Side-chain replacements in a nanobody against NsrR

The target was NsrR, a helix-turn-helix transcriptional repressor from Planctomycetia. Its site combined a helical region near the N-terminus, mixing charged and nonpolar side chains, with a stretch near the C-terminus. All structures and changes in binding were computed, and none was measured.

Target sequence: MITQTAEYALRAIVLLADKEEVISRLDIAEVTQVPSDYLTKVLQELVRAGIVNGQRGRGGGYSLVRSPEQLSVYDVVAVIAPLRRIETCPLGLSEHHKLCPLHKRLDEAAAQVEQALKQTTIAELIAKKQLQANCRFPNHL

Starting binder, a 114-residue nanobody: QVQLVETGGGLVQPGGSLRLSCTASGFSIRLYDMTWYRQAPGKQRELVAVIDSKGNETNYTDSVRGRFTISRDNTKNMVYLQMNSLKPEDTAVYYCNVDYRDSWGQGTQVTVSS

Computed backbone of the complex, before any changes:
């Protein structure tokens, strides 16, 4: 569905949106449990896409620059690992100008996933400070 | 390596006060929401209070609201629970936690009795 790298990016984004501060790469890695080498690449891509701002030097790190209310899960995932759509025959046969029934169904499923991600904002993933014993990411996985 | 150590419990009369402390080591609490739980004999552990990473937002279970105050000092890596107007039903072992449910300290016993 989505790649591991895209999930790592989502963990980082949710943390940055929730804490609303500049957070060092090492702290992001600790809280999100994203492997440090992967996290560096993820953060670079997010900076390049204008979703995250990077600050250099002592006290430096990363912060979210896009509004969590205006940033969809899809916006983040698409930067890291665009969802594959099936637009041409995967077999590469010249006689297959349209998707066969199998690949049409697979593409329709991918489209539904894409739409669901577009409809989910990062703000929706940030829990209010309510008394809850269940999942409290990004506090800890 | 990650440790949470609770202190400040004891025996107190109804209506009395106690201040619990939680000292964290092996990690910084700065980016974590912190919680206090309690467990009375024969009962399940229950959430008591929560505080966000910056100390700006708190919440409490209904039975302690208005009597207990959670706070934190990120520079000392500590979390506190000020417990006022204590009642016998507050008797329990109190634990702090970072939503890292597999890493519990020994807790601190609070006993409220006349």
């Amino acid at each position: 569905m989505i790649t591991q790298t895209a999930e790592y990016a989502l963990r980082a984004i949710v943390l940055l949106a929730d804490k609303e501060e500049v957070i060092s790469r090492l702290d992001i890695a600790e809280v999100t449990q994203v492997p440090s080498d992967y996290l560096t690449k993820v953060l670079q891509e997010l900076v390049r896409a204008g979703i995250v701002n990077g600050q250099r030097g002592r006290g430096g790190g990363y912060s979210l620059v896009r509004s969590p209310e205006q940033l969809s899960v899809y916006d983040v995932v698409a930067v890291i690992a665009p969802l594959r759509r099936i637009e041409t025959c995967p077999l590469g046969l010249s006689e297959h100008h349209k998707l066969c029934p199998l690949h049409k169904r697979l593409d329709e499923a991918a489209a539904q996933v894409e739409q669901a991600l577009k409809q989910t904002t990062i703000a929706e993933l940030i829990a209010k400070k309510q008394l809850q014993a269940n999942c409290r990411f990004p506090n800890h996985l | 390596q990650v440790q949470l150590v609770e202190t400040g419990g004891g025996l107190v009369q109804p209506g009395g006060s106690l201040r619990l402390s939680c000292t964290a080591s092996g990690f910084s609490i700065r980016l974590y929401d912190m919680t206090w739980y309690r467990q009375a004999p024969g009962k399940q552990r229950e959430l008591v209070a929560v505080i966000d990473s910056k100390g700006n937002e708190t919440n409490y279970t209904d039975s302690v609201r208005g009597r207990f105050t959670i706070s934190r000092d990120n520079t000392k890596n500590m979390v506190y629970l000020q417990m006022n107007s204590l009642k016998p039903e507050d008797t329990a072992v109190y634990y702090c936690n970072v939503d890292y449910r597999d890493s519990w300290g020994q807790g601190t016993q609070v006993t409220v009795s006349s």

Numbering ran sequentially along each chain, without an antibody scheme. In the binder's CDR1, R30 formed salt bridges with target E21 and D27, L31 lay against target I23, D27 and V31, and D33 paired with target K19 and K129. Binder L47 (framework) and V50 (CDR2) rested on target L131, while CDR3 reached target R136 and H140. This was the first working design.

1. With D52N, D99G and Y100W, predicted affinity turned out higher. In CDR2, N52 lost the aspartate's contact with target K129. In CDR3, G99 gave up a salt bridge to target R136 and only grazed N139 and H140. The ring at binder position 100 moved from target H140 to F137 and P138, nonpolar partners suited to a broad indole. That packing may have outweighed the losses, though no replacement was tested alone. All three entered the working design.

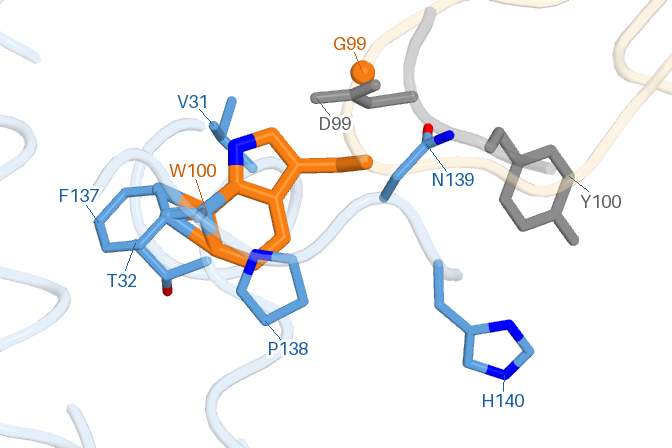
Y100W and D99G near target F137, P138, N139 and H140, with the old binder laid onto the new pose; old side chains are gray, new ones orange and target residues blue. These views use one predicted model apiece and draw its polar contacts as dashes; the text counts only contacts that most of the models share.

2. The V50F, N52E and S53Q variant lost much of its predicted affinity. It could not be placed reliably, so its contacts were unknown. Within CDR2, V50 had rested on target L131, S53 had hydrogen-bonded to target K19, and N52 had lacked a steady partner. The longer glutamine may have spoiled the serine's short-range bond. The variant was dropped.

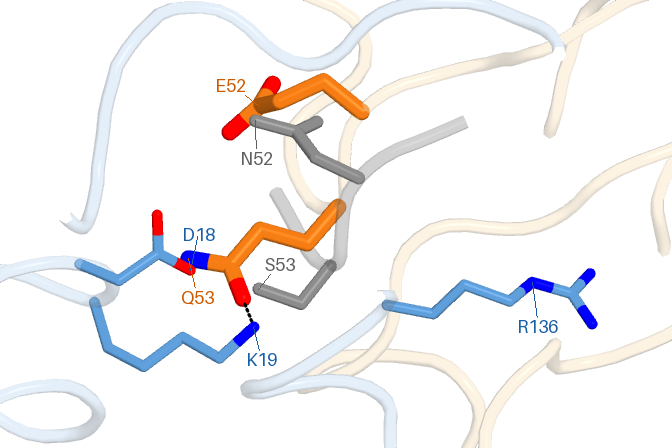
S53Q and N52E beside target D18, K19 and R136.

3. Next to the working design, the L31F, N97H and G99R variant was predicted to bind far worse, and no dependable pose emerged. Binder L31 had fitted against target I23, D27 and V31 while its backbone hydrogen-bonded to K19. A rigid ring might have disturbed both interactions, although CDR3 also gained bulk where N97 and G99 had made little or no contact. Nothing was kept.

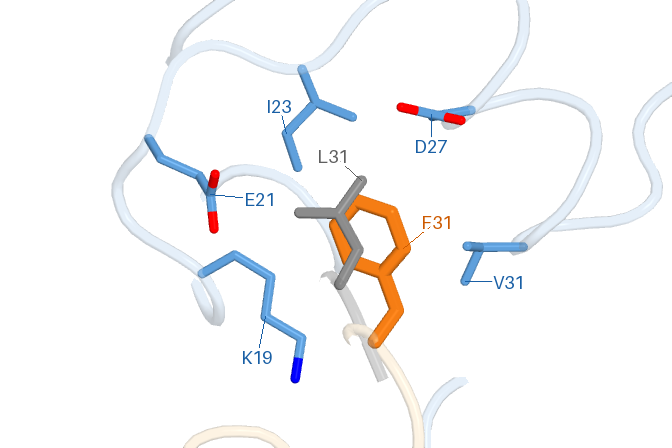
L31F among target K19, E21, I23, D27 and V31.

4. Together, V50Y and W100S left computed affinity about as it was. Binder Y50 lay on target L131, as valine had. The small S100 lost the packing on target F137 and P138 and merely brushed R136, but binder F27 and V98 picked up target L141, possibly in compensation. The working design retained V50 and W100.

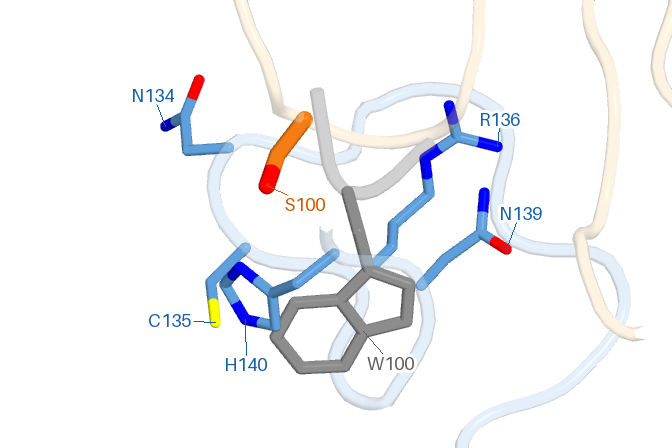
W100S near target N134, C135, R136, N139 and H140, with the old binder laid onto the new pose.

5. The model indicated that L31Y, Y32F and G99L greatly weakened the interface. The variant's position on the target was uncertain. Binder Y32, which had touched target V31, lost only a hydroxyl, whereas positions 31 and 99 both grew. As in variant 3, either enlargement could have been responsible. The set was discarded.

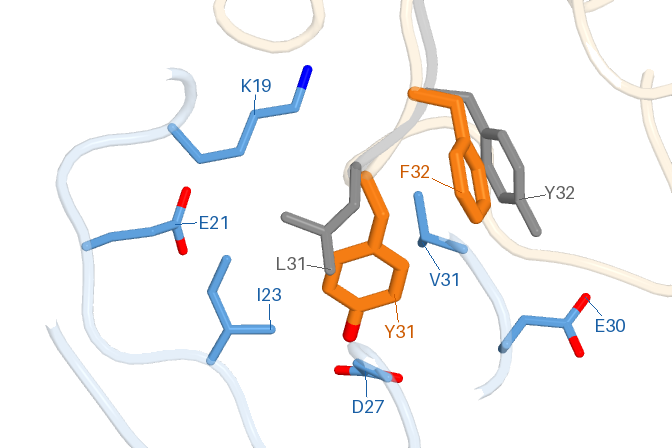
L31Y and Y32F near target K19, I23, D27, E30 and V31, with the variant laid onto the earlier design's pose.

6. Following L31F, N52R and D102T, predicted affinity came out far lower, without a trustworthy pose. Neither binder N52 nor D102 in CDR3 had held a steady contact, though their replacements made the binder more positive. Since G99 was untouched this time, suspicion fell more on the ring replacing the well-seated L31. The working design stood.

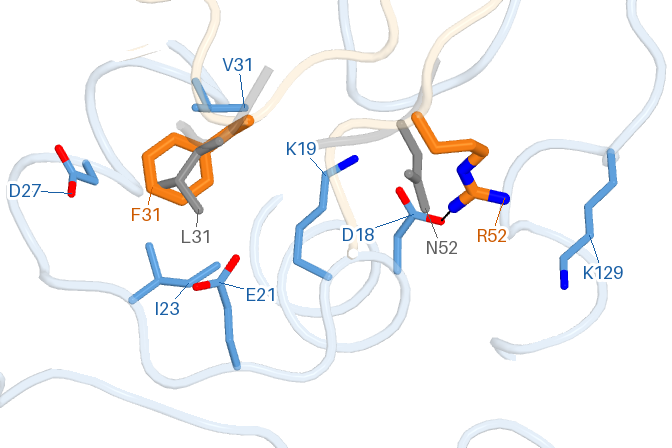
L31F and N52R with target D18, K19, I23, D27, V31 and K129.

7. The L31Y, V98M and R101L variant suffered a large loss of computed affinity and had no well-defined placement. Binder V98 had lacked a stable partner, but R101 in CDR3 had formed a salt bridge with target E30, which leucine could not supply. That loss could not be separated from the effect of the ring at 31. None was carried forward.

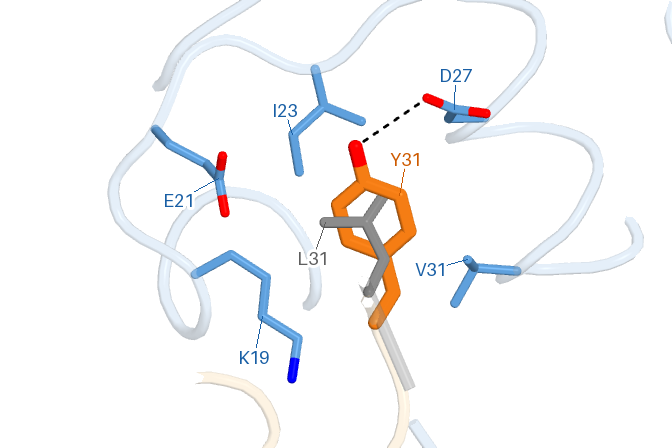
L31Y against target K19, E21, I23, D27 and V31.

8. Compared with the working design, the R30D and Y32L variant was expected to bind much less well. Its pose was unresolved. Binder R30 had bridged target E21 and D27, so aspartate would have traded attraction for repulsion. This seemed a likelier cause than offering leucine instead of tyrosine to the nonpolar target V31. The pair was set aside.

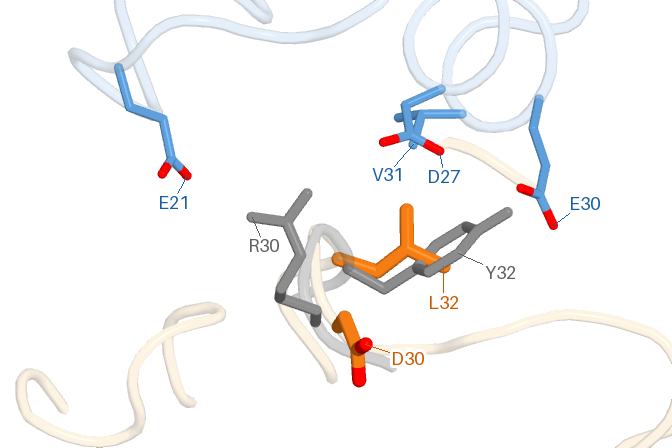
Y32L and R30D facing target E21, D27, E30 and V31.

9. The combination of L31W and R101K weakened predicted affinity, again leaving the pose in doubt. Lysine preserved the charge that had paired with target E30, while tryptophan put another ring where leucine had met target I23 and V31. Every aromatic at binder position 31 had accompanied a loss, but this largest one came with the mildest, so size alone was not the explanation. Both were left out.

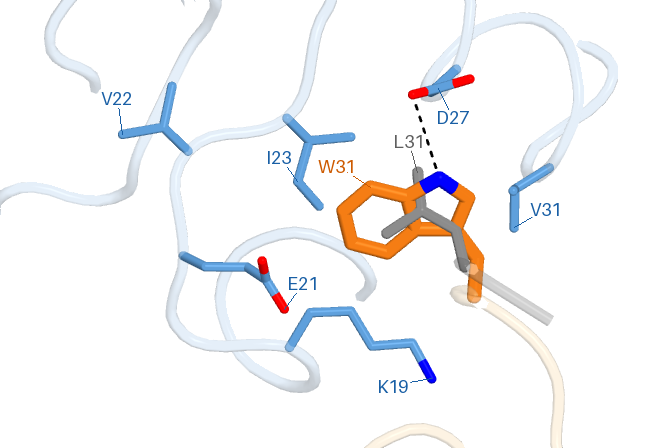
L31W beside target K19, E21, V22, I23, D27 and V31.

10. In the model, F27L, V98P and G99S strengthened the interface. The new residues did little directly: L27 in CDR1 had no steady contact, P98 skimmed target H140, and S99 skimmed P138 and H140. However, binder W100 now lay against target R11, V14, L15, V31 and T32, and the backbones of W100 and R101 hydrogen-bonded to H140. Adding proline and removing glycine may have stiffened CDR3, presenting the indole to this largely nonpolar helical patch. This variant became the working design.

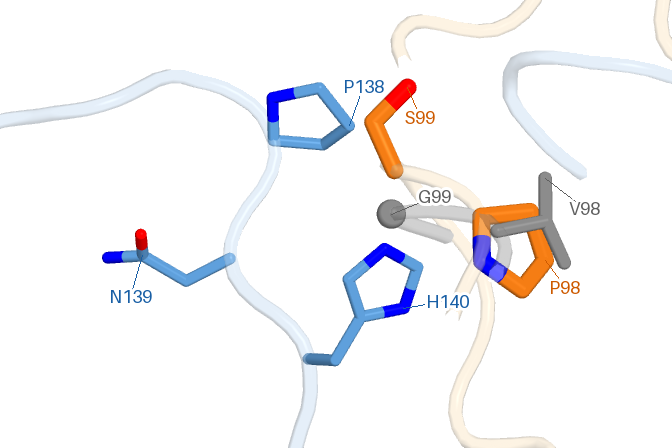
G99S and V98P next to target P138, N139 and H140.

11. After S99G and W100E, computed affinity was far lower. The pose shifted, with binder G99 and E100 making only glancing contact around target R136. The packing on the helical patch vanished, as did the bonds from binder R101 to target E30 and H140, although binder D33 gained a salt bridge to target K129. A carboxylate was presumably a poor substitute for an indole against valine and leucine. Losing W100 had been tolerated in variant 4, but that was before it occupied this patch. The working design was unchanged.

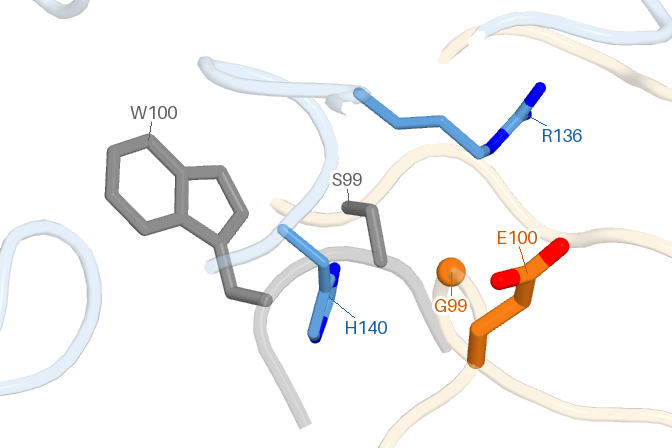
W100E and S99G near target R136 and H140, with the old binder laid onto the new pose.

12. The Y32G, E57T and S99N variant lost predicted affinity heavily and could not be positioned with confidence. Glycine removed the side chain covering target V31 and may have loosened CDR1. Binder E57 in CDR2 had only brushed target K128, and S99 had been similarly peripheral, so the old contacts pointed tentatively to position 32. The replacements were dropped.

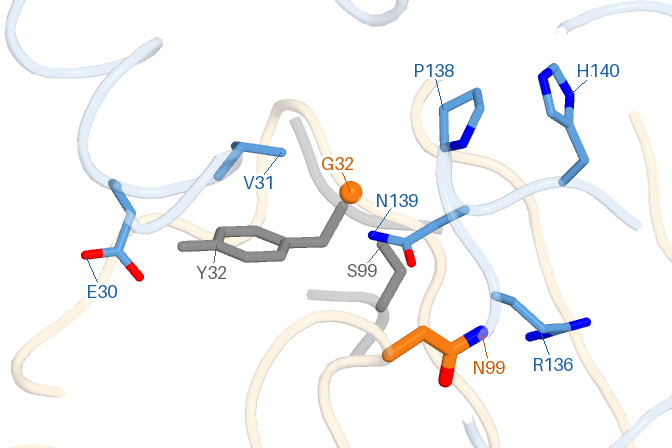
S99N and Y32G with target E30, V31, R136, P138, N139 and H140.

13. Against the working design, the P98L, W100Y and R101T variant bound worse in the prediction. Its pose moved, and binder Y100 settled on target F137 and P138 instead of the helical patch. L98 had no lasting contact, and T101 lost the bonds to target E30 and H140. The smaller ring, missing charge and loss of proline could each have unseated CDR3. None was adopted.

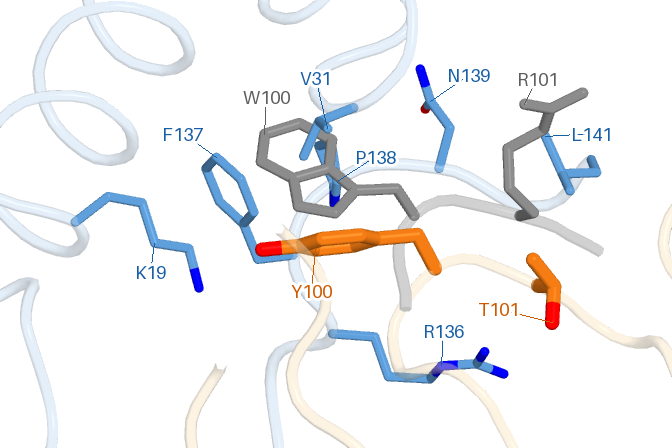
W100Y and R101T near target K19, V31, R136, F137, P138 and N139.

14. Introducing D33K, W100Y and R101Q sharply reduced expected affinity. The binder took a different pose. Its D33 had paired with target K19, despite lying near the like-charged D18; K33 instead met target L131, Q132, H140 and L141 and hydrogen-bonded to the backbones of Q132 and N139. Binder Y100 packed and hydrogen-bonded at H140, and Q101 found no steady partner. These contacts apparently could not make up for the lost salt bridges and tryptophan packing. The variant was discarded.

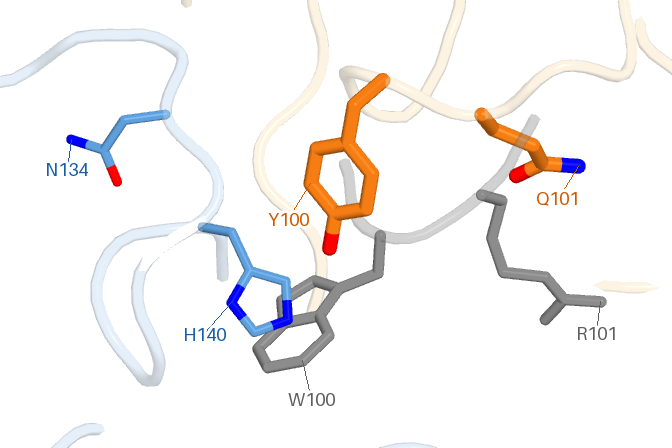
W100Y and R101Q by target N134 and H140, with the old binder laid onto the new pose.

15. According to the model, Y32L and V50N made the interface stronger. Binder L32 still touched target V31, and N50 still touched L131, so their own contacts did not explain the gain. Elsewhere, binder L27 reached target E30. Binder R101 exchanged its E30 salt bridge and H140 bond for hydrogen bonds to the E30 and V31 backbones and to Q33. The presence of Y32L here supported R30D as the main liability in variant 8. Both replacements were kept.

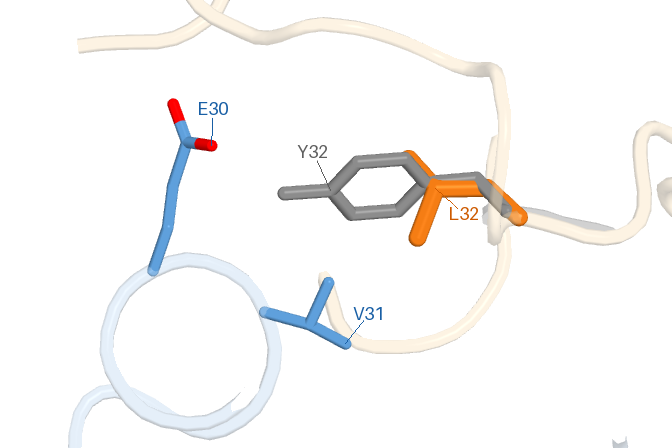
Y32L beside target E30 and V31.

Variant 15 was the best overall, with a confidently modelled interface and far better predicted binding than the start. It carried F27L, Y32L, V50N, D52N, V98P, D99S and Y100W.

Final binder: QVQLVETGGGLVQPGGSLRLSCTASGLSIRLLDMTWYRQAPGKQRELVANINSKGNETNYTDSVRGRFTISRDNTKNMVYLQMNSLKPEDTAVYYCNPSWRDSWGQGTQVTVSS

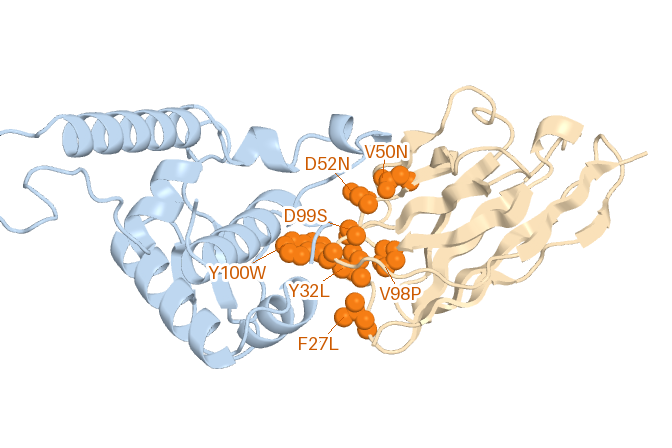
The final complex, with the target pale blue, the binder pale orange and side chains differing from the start as orange spheres.

For this target, the predictions favored a large aromatic, W100, on the patch formed by target R11, V14, L15, V31 and T32, probably supported by binder P98 and S99. Beside it they favored R101, hydrogen-bonding around target E30, V31 and Q33. In CDR1 they favored a positive R30 for target E21 and D27, an aliphatic L31 against target I23 and V31, a nonpolar L32 on V31, and an acidic D33 for target K19. Binder S53 also bonded to K19, and E57 paired with target K128. Target L131 was covered by binder L47, N50 and N59 and accepted varied side chains at position 50.

The predictions argued against aromatics at binder position 31, charge reversal at 30 or 33, glycine at 32, and replacing W100 or R101 once the tryptophan was seated on the helices. Each of these preferences was inferred from replacements made in combination.